The target, a putative endonuclease from Gammaproteobacteria: MEKEAACQWHLYVIEMANGALYTGITTDVERRLAEHRAGRGAKALRGKGPLQLVYQQAVGDRGEALRLEAGVKRLSAQGKRRWMAERRVKA

The starting binder, a nanobody (VHH): QVKLQQSGGGLVQPGGSLRLSCAASESIRRFNQVGWYRQAPGNQRELVATIRSSGNIVYADSVKGRFTISRDNAKNTVYLQMNNLEPGDTAVYYCNLVRFSASVGIEDYWGQGTQVTVSS

The site centres on a helical face of the target, where Leu68, Gly71, Val72 and Trp83 form a nonpolar patch bordered by charged Glu64, Arg74, Glu86 and Arg87. Beside it runs a strand, Gln57 to Gly60, leading into Asp61. The nanobody starts with CDR3 over the patch, CDR2 near the strand, and framework residues against the target's C-terminal end.

All structures and outcomes here come from computation, not measurement. Residues are numbered sequentially along each chain, not by an antibody scheme. Each variant is built on and compared with the best design so far, and its mutations carry forward only if it does better.

## Variant 1: R52T, I106L

Problem: Do R52T and I106L improve binding to the target?

Solution: Yes, the prediction is an improvement, and both carry forward. In CDR2, Arg52 touched target Val59 and hydrogen-bonded to its backbone; the shorter Thr52 rests against target Glu64. In CDR3, Leu106 keeps isoleucine's contacts with target Gly71, Val72 and Trp83 and adds Leu75.

The nanobody also shifts. Its Asn96 now bonds to target Arg87, its Val98 meets Trp83 and its Phe100 meets Gly71, while its Ser103 loses a backbone bond to Arg74. Fuller coverage of the patch may explain the gain, but neither mutation can be credited alone.

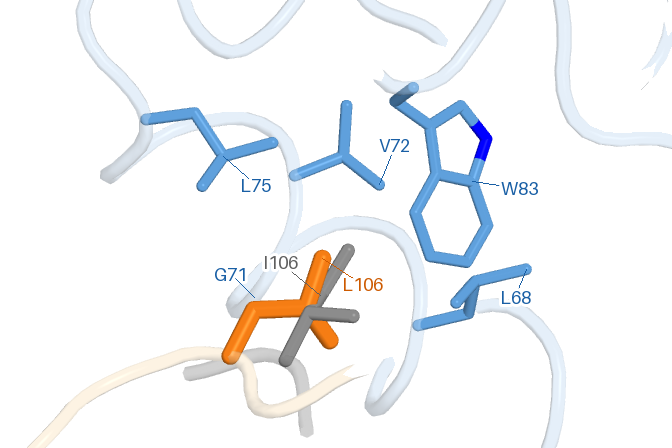
I106L beside target Gly71, Val72, Leu75 and Trp83, with the old side chain gray, the new one orange and target residues blue. These views use one predicted model apiece and draw its polar contacts as dashes; the description keeps to bonds found in a majority of the models.

## Variant 2: V98I, L106V

Problem: Do V98I and L106V strengthen, weaken or preserve binding?

Solution: They weaken it, by this prediction. CDR3's Val98 and Leu106 both lay against target Trp83, and the variant has no reliably modelled position on the target. Both replacements are still hydrophobic, which suggests that shape matters on this patch.

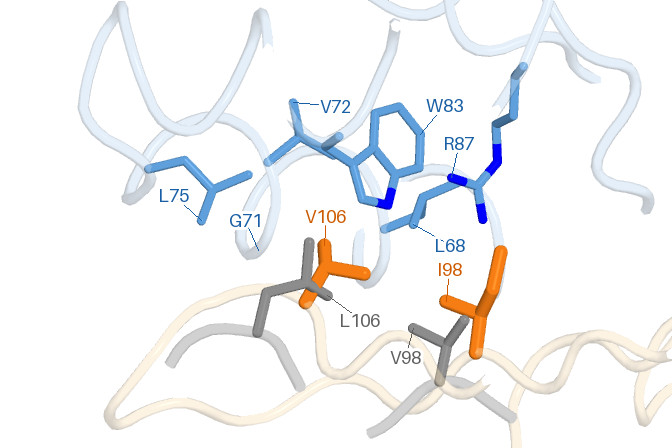
V98I and L106V with target Gly71, Val72, Leu75 and Trp83.

## Variant 3: S53N

Problem: Where does S53N stand against the best design so far?

Solution: Level with it in predicted binding. Serine and asparagine alike only graze target Glu64 from this CDR2 position, so there seems to be little at stake.

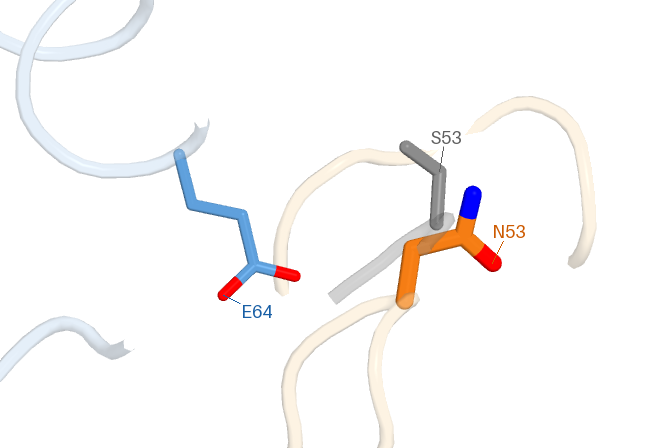
S53N next to target Glu64.

## Variant 4: V58L, V98D, A102E

Problem: Do V58L, V98D and A102E leave binding intact?

Solution: No, predicted binding suffers badly. CDR2's Val58 touched target Ala58, while in CDR3, Val98 touched target Trp83 and Ala102's backbone bonded to target Arg74. No dependable complex emerges for the variant. Burying aspartate's charge against tryptophan is plausibly costly, but any of the three could contribute.

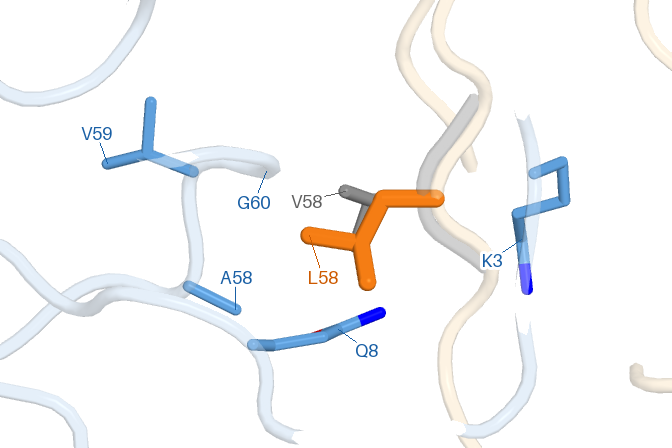
V58L laid onto the earlier design's pose, near target Gln8, Ala58 and Val59.

## Variant 5: S54N, V58P

Problem: Would dropping the S54N and V58P variant mean missing a better binder?

Solution: No, predicted binding declines steeply. In CDR2, Ser54 hydrogen-bonded to target Glu64 through side chain and backbone, and Val58 met target Ala58. The new contacts are too uncertain to read. Proline restricts the backbone and removes an amide hydrogen, so it might distort CDR2, though this pair cannot settle the cause.

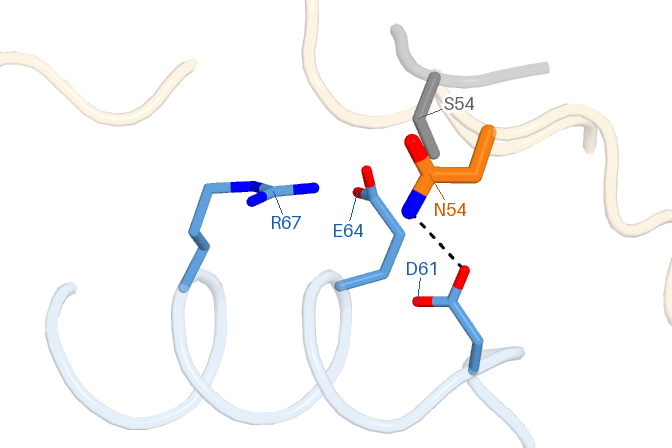
S54N with target Asp61, Glu64 and Arg67.

## Variant 6: I57V

Problem: Is I57V an improvement?

Solution: No, modelled binding is neither better nor worse. This CDR2 residue trades a faint contact with target Lys3 for an equally faint one with Gln8. Binder Ser101 also loses its backbone bond to target Arg74, at no evident cost.

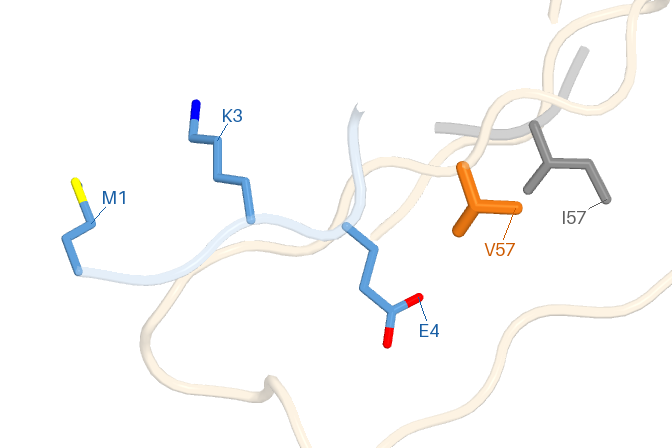
I57V near target Met1, Lys3 and Glu4.

## Variant 7: V58R

Problem: What is the best estimate for V58R: stronger, weaker or unchanged binding?

Solution: Much weaker, as computed. A compact valine against target Ala58 becomes a long, charged arginine, and the nanobody can no longer be placed with confidence. This lone mutation suggests that the spot beside the strand tolerates bulk or charge poorly.

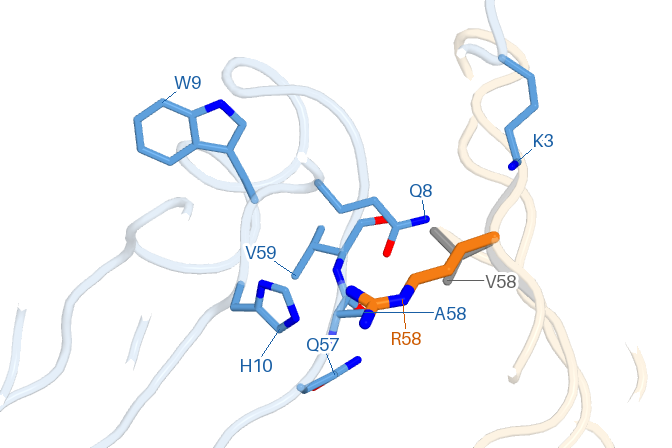
V58R laid onto the earlier design's pose, among target Gln8, His10, Gln57 and Ala58.

## Variant 8: S54N

Problem: How does S54N alone compare with the best design so far?

Solution: The two are predicted to be about level. Binder Asn54 keeps the backbone bond to target Glu64 and leans on that residue, while its side-chain bond moves to target Asp61. That tolerance points to V58P, alone or in combination, as the trouble in variant 5.

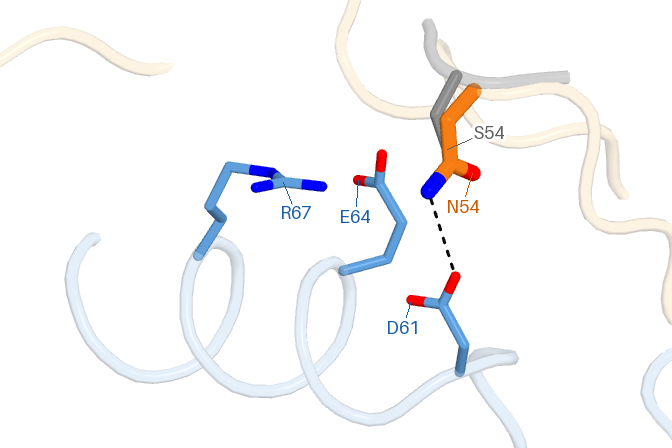
S54N beside target Asp61, Glu64 and Arg67.

## Variant 9: V98K

Problem: Does V98K leave binding intact?

Solution: No, it is predicted to impair binding severely. Binder Val98 sat against target Trp83, and lysine yields no trustworthy arrangement. A likely reason is that a long, positive side chain fits poorly on a nonpolar surface close to target Arg87.

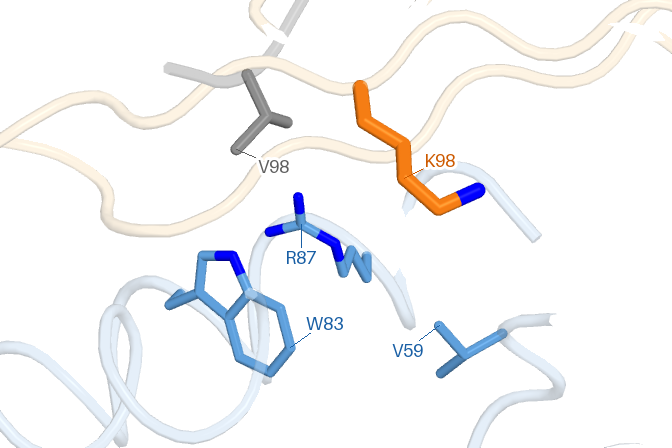
V98K with target Val59, Trp83 and Arg87.

## Variant 10: S53R, N56F, F100V

Problem: Would skipping S53R, N56F and F100V mean missing a better binder?

Solution: Yes, this variant is predicted to bind better, and all three carry forward. In CDR2, Phe56 gives up asparagine's hydrogen bond to target Asp61 and spreads over Ala5, Gln8, Val59 and Gly60. Binder Arg53 only brushes target Glu64, as serine did, and CDR3's Val100 keeps phenylalanine's contact with target Gly71. Position 56 changes its contacts most, but that does not establish which mutation helps.

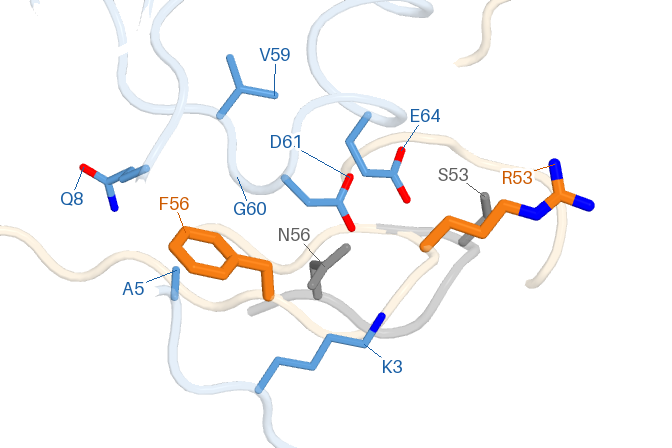
N56F and S53R with target Ala5, Gln8, Val59, Gly60, Asp61 and Glu64.

## Variant 11: Q33Y, F56L, D108G

Problem: Do Q33Y, F56L and D108G add up to an improvement?

Solution: No, the prediction is a large regression. CDR1's Tyr33 bonds to target Gln57 and touches Leu68, where glutamine made little contact, and binder Asn32 gains a bond to target Glu64. Binder Leu56 trades phenylalanine's broad footprint for target Asp61.

In CDR3, Gly108 loses aspartate's salt bridge to target Arg87 and its contact with Trp83. Binder Val58 and Val100 also leave target Ala58 and Gly71. Together, the losses appear to outweigh the new bonds.

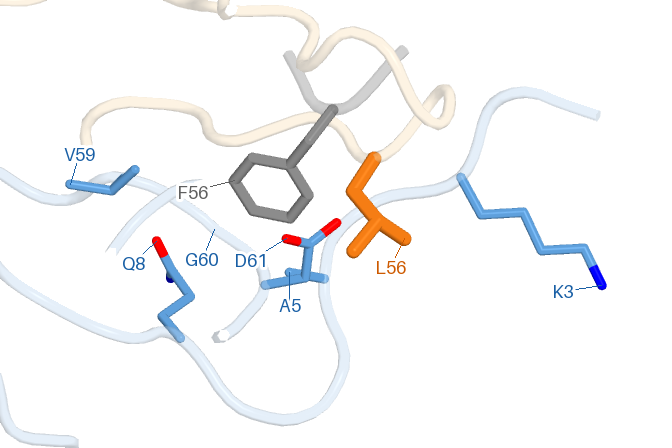
F56L near target Ala5, Gln8, Val59, Gly60 and Asp61.

## Variant 12: S54N

Problem: On the current background, does S54N strengthen, weaken or preserve binding?

Solution: It preserves binding, by this prediction. Binder Ser54 bonded to both target Asp61 and Glu64, whereas Asn54 holds only Asp61. Binder Arg53 picks up a salt bridge to Glu64, which may compensate.

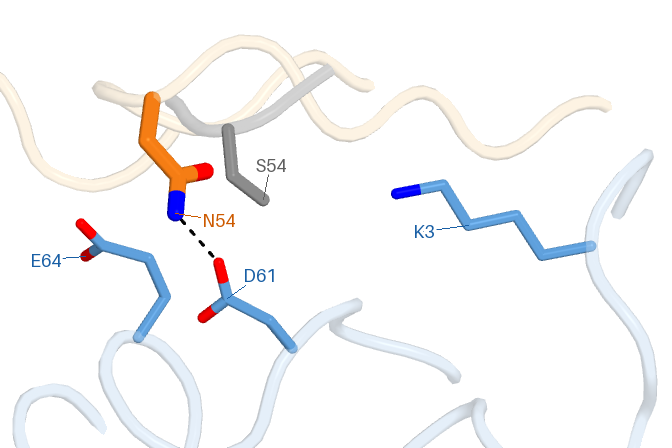
S54N with target Lys3, Asp61 and Glu64.

## Variant 13: T52I, F56Y, V98A

Problem: Where do T52I, F56Y and V98A put the nanobody relative to the best design so far?

Solution: Far behind in predicted binding. Binder Thr52 rested on target Glu64, Phe56 on the surface around target Val59, and Val98 on target Trp83. The variant finds no convincing fit. Crowding in CDR2 and a gap beside Trp83 are both possible explanations.

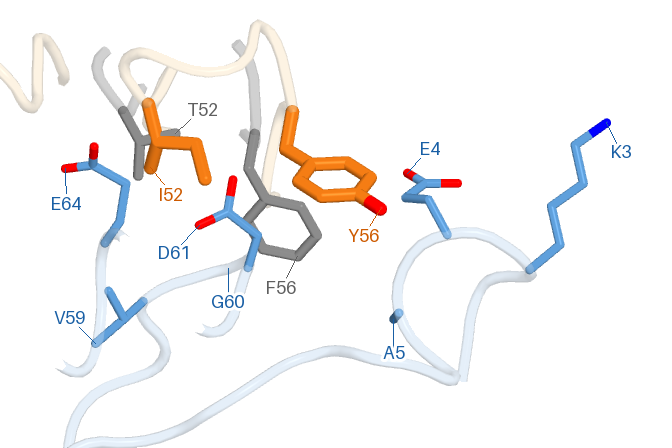
T52I and F56Y among target Ala5, Val59, Gly60, Asp61 and Glu64.

## Variant 14: V100I, D108H

Problem: Does binding stay intact with V100I and D108H?

Solution: No, it is expected to weaken. In CDR3, Ile100 touches target Leu68 instead of Gly71. Binder His108 stays on target Trp83 and hydrogen-bonds to Glu86 and Arg87, removing a like-charge pairing with the first but losing the salt bridge to the second.

Binder Leu106 also loses target Leu75, and binder Phe56 swaps target Gln8 for Asp61. The lost salt bridge, the altered packing or both could be responsible.

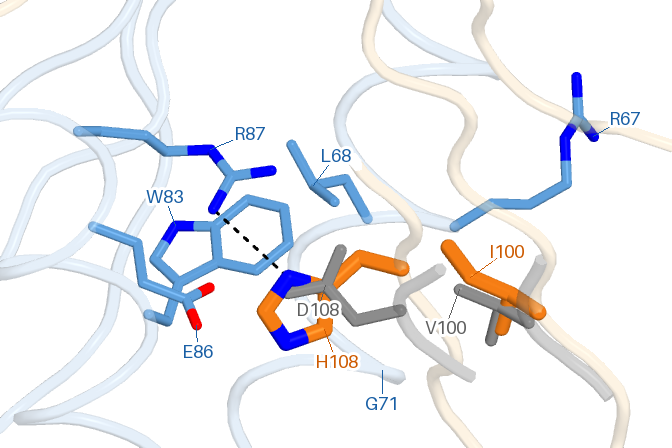
V100I and D108H with target Leu68, Gly71, Trp83, Glu86 and Arg87.

## Variant 15: S54D, D108L

Problem: Would leaving out S54D and D108L cost us a better binder?

Solution: No, computed binding falls sharply. The complex is too uncertain to show new contacts, but the old ones suggest two reasons. Binder Asp54 brings negative charge to where serine bonded to the target's acidic Asp61 and Glu64, and binder Leu108 cannot form a salt bridge with target Arg87.

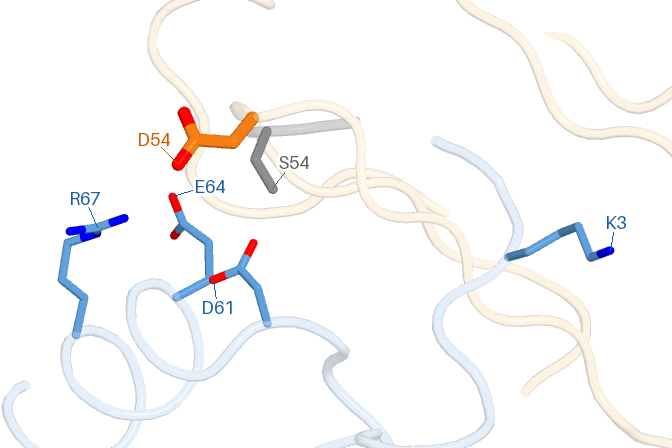
S54D near target Asp61, Glu64 and Arg67.

## Variant 16: S54V, S101A, G105L

Problem: Do S54V, S101A and G105L improve binding?

Solution: No, they bring a major predicted setback, with no reliable placement on the target. Valine cannot make binder Ser54's side-chain bonds to target Asp61 and Glu64. In CDR3, Ser101's backbone bonded to target Arg74, which Gly105 only skimmed. Replacing that flexible glycine might also reshape the loop.

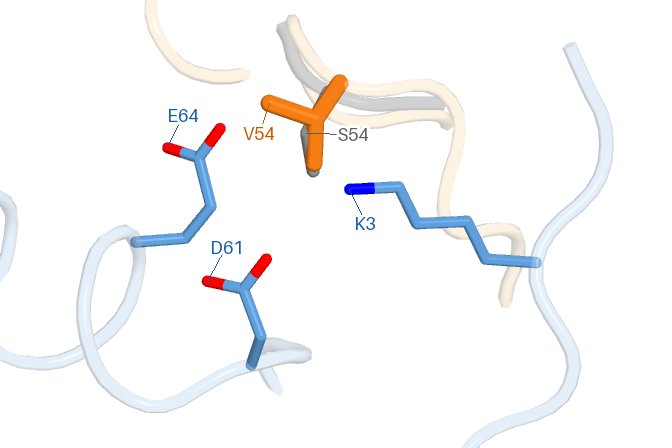
S54V laid onto the earlier design's pose, beside target Lys3, Asp61 and Glu64.

## Variant 17: F56N

Problem: Does F56N strengthen, weaken or preserve binding?

Solution: It strengthens predicted binding and carries forward. The restored binder Asn56 gives up target Ala5, Gln8 and Val59, but nestles against Gly60 and Asp61 and bonds to Asp61's backbone and side chain. Binder Ser54 also settles against target Glu64.

Hydrogen bonds seem to suit this acidic corner better than a broad aromatic contact. By inference, variant 10 owed its gain to S53R, F100V or both, though their contacts do not explain why.

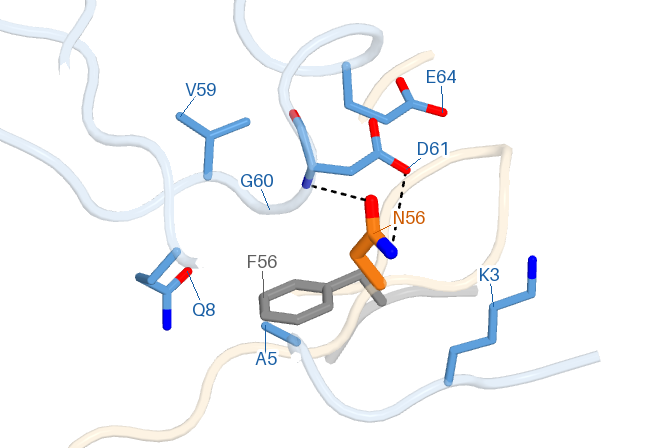
F56N with target Val59, Gly60, Asp61 and Glu64.

## Variant 18: A102W

Problem: Where does A102W stand against the best design so far?

Solution: About level in modelled binding. This CDR3 position bonds to target Arg74 through its backbone, which tryptophan does just as alanine did. The large ring adds no contact.

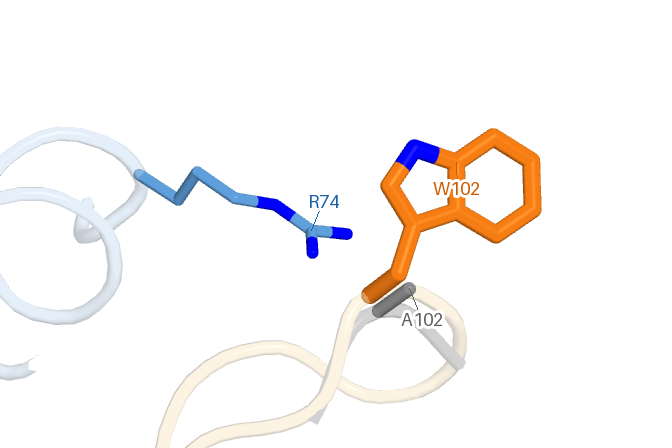
A102W beside target Arg74.

## The resulting design

The overall best is variant 17: QVKLQQSGGGLVQPGGSLRLSCAASESIRRFNQVGWYRQAPGNQRELVATITRSGNIVYADSVKGRFTISRDNAKNTVYLQMNNLEPGDTAVYYCNLVRVSASVGLEDYWGQGTQVTVSS

It differs from the start by R52T, S53R, F100V and I106L. It is predicted to bind far better than the starting nanobody, with a confidently modelled interface.

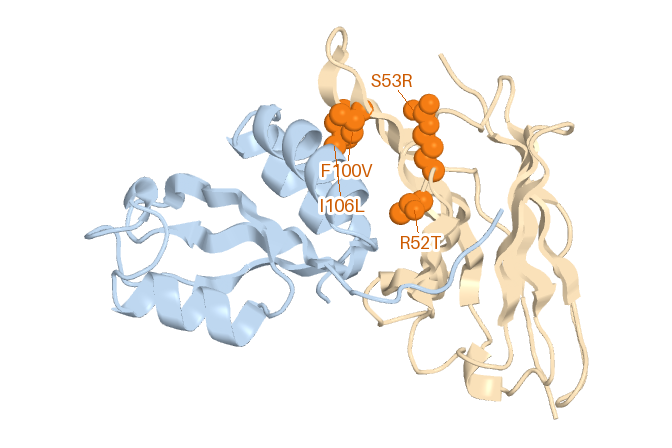
The whole final complex, with the target pale blue, the binder pale orange and side chains that differ from the start as orange spheres.

## What this target wants

On the nonpolar patch, the predictions favor aliphatic side chains of the right shape: binder Leu106 across target Gly71, Val72, Leu75 and Trp83, binder Val98 on Trp83, and binder Val100 on Gly71. Binder Val58 plays a similar role against target Ala58. Every variant replacing Val58 or Val98 fares worse, although only arginine at 58 and lysine at 98 are tested alone.

Around the patch, they favor polar partners. Binder Ser54 and Asn56 supply hydrogen bonds to the corner formed by target Asp61 and Glu64, with compact Thr52 alongside. Asparagine is tolerated at 54 and beats phenylalanine at 56. On the other side, binder Asn96 and Asp108 engage target Arg87, supported by framework Tyr37 and Trp110. The backbones of binder residues 101 and 102 hold target Arg74, and either alanine or tryptophan serves at 102.

The clearest thing to avoid is a long, positively charged side chain at binder position 58 or 98. More tentatively, since the evidence comes from combined mutations, the predictions argue against proline at 58, acidic or nonpolar residues at 54, and giving up Asp108's salt bridge.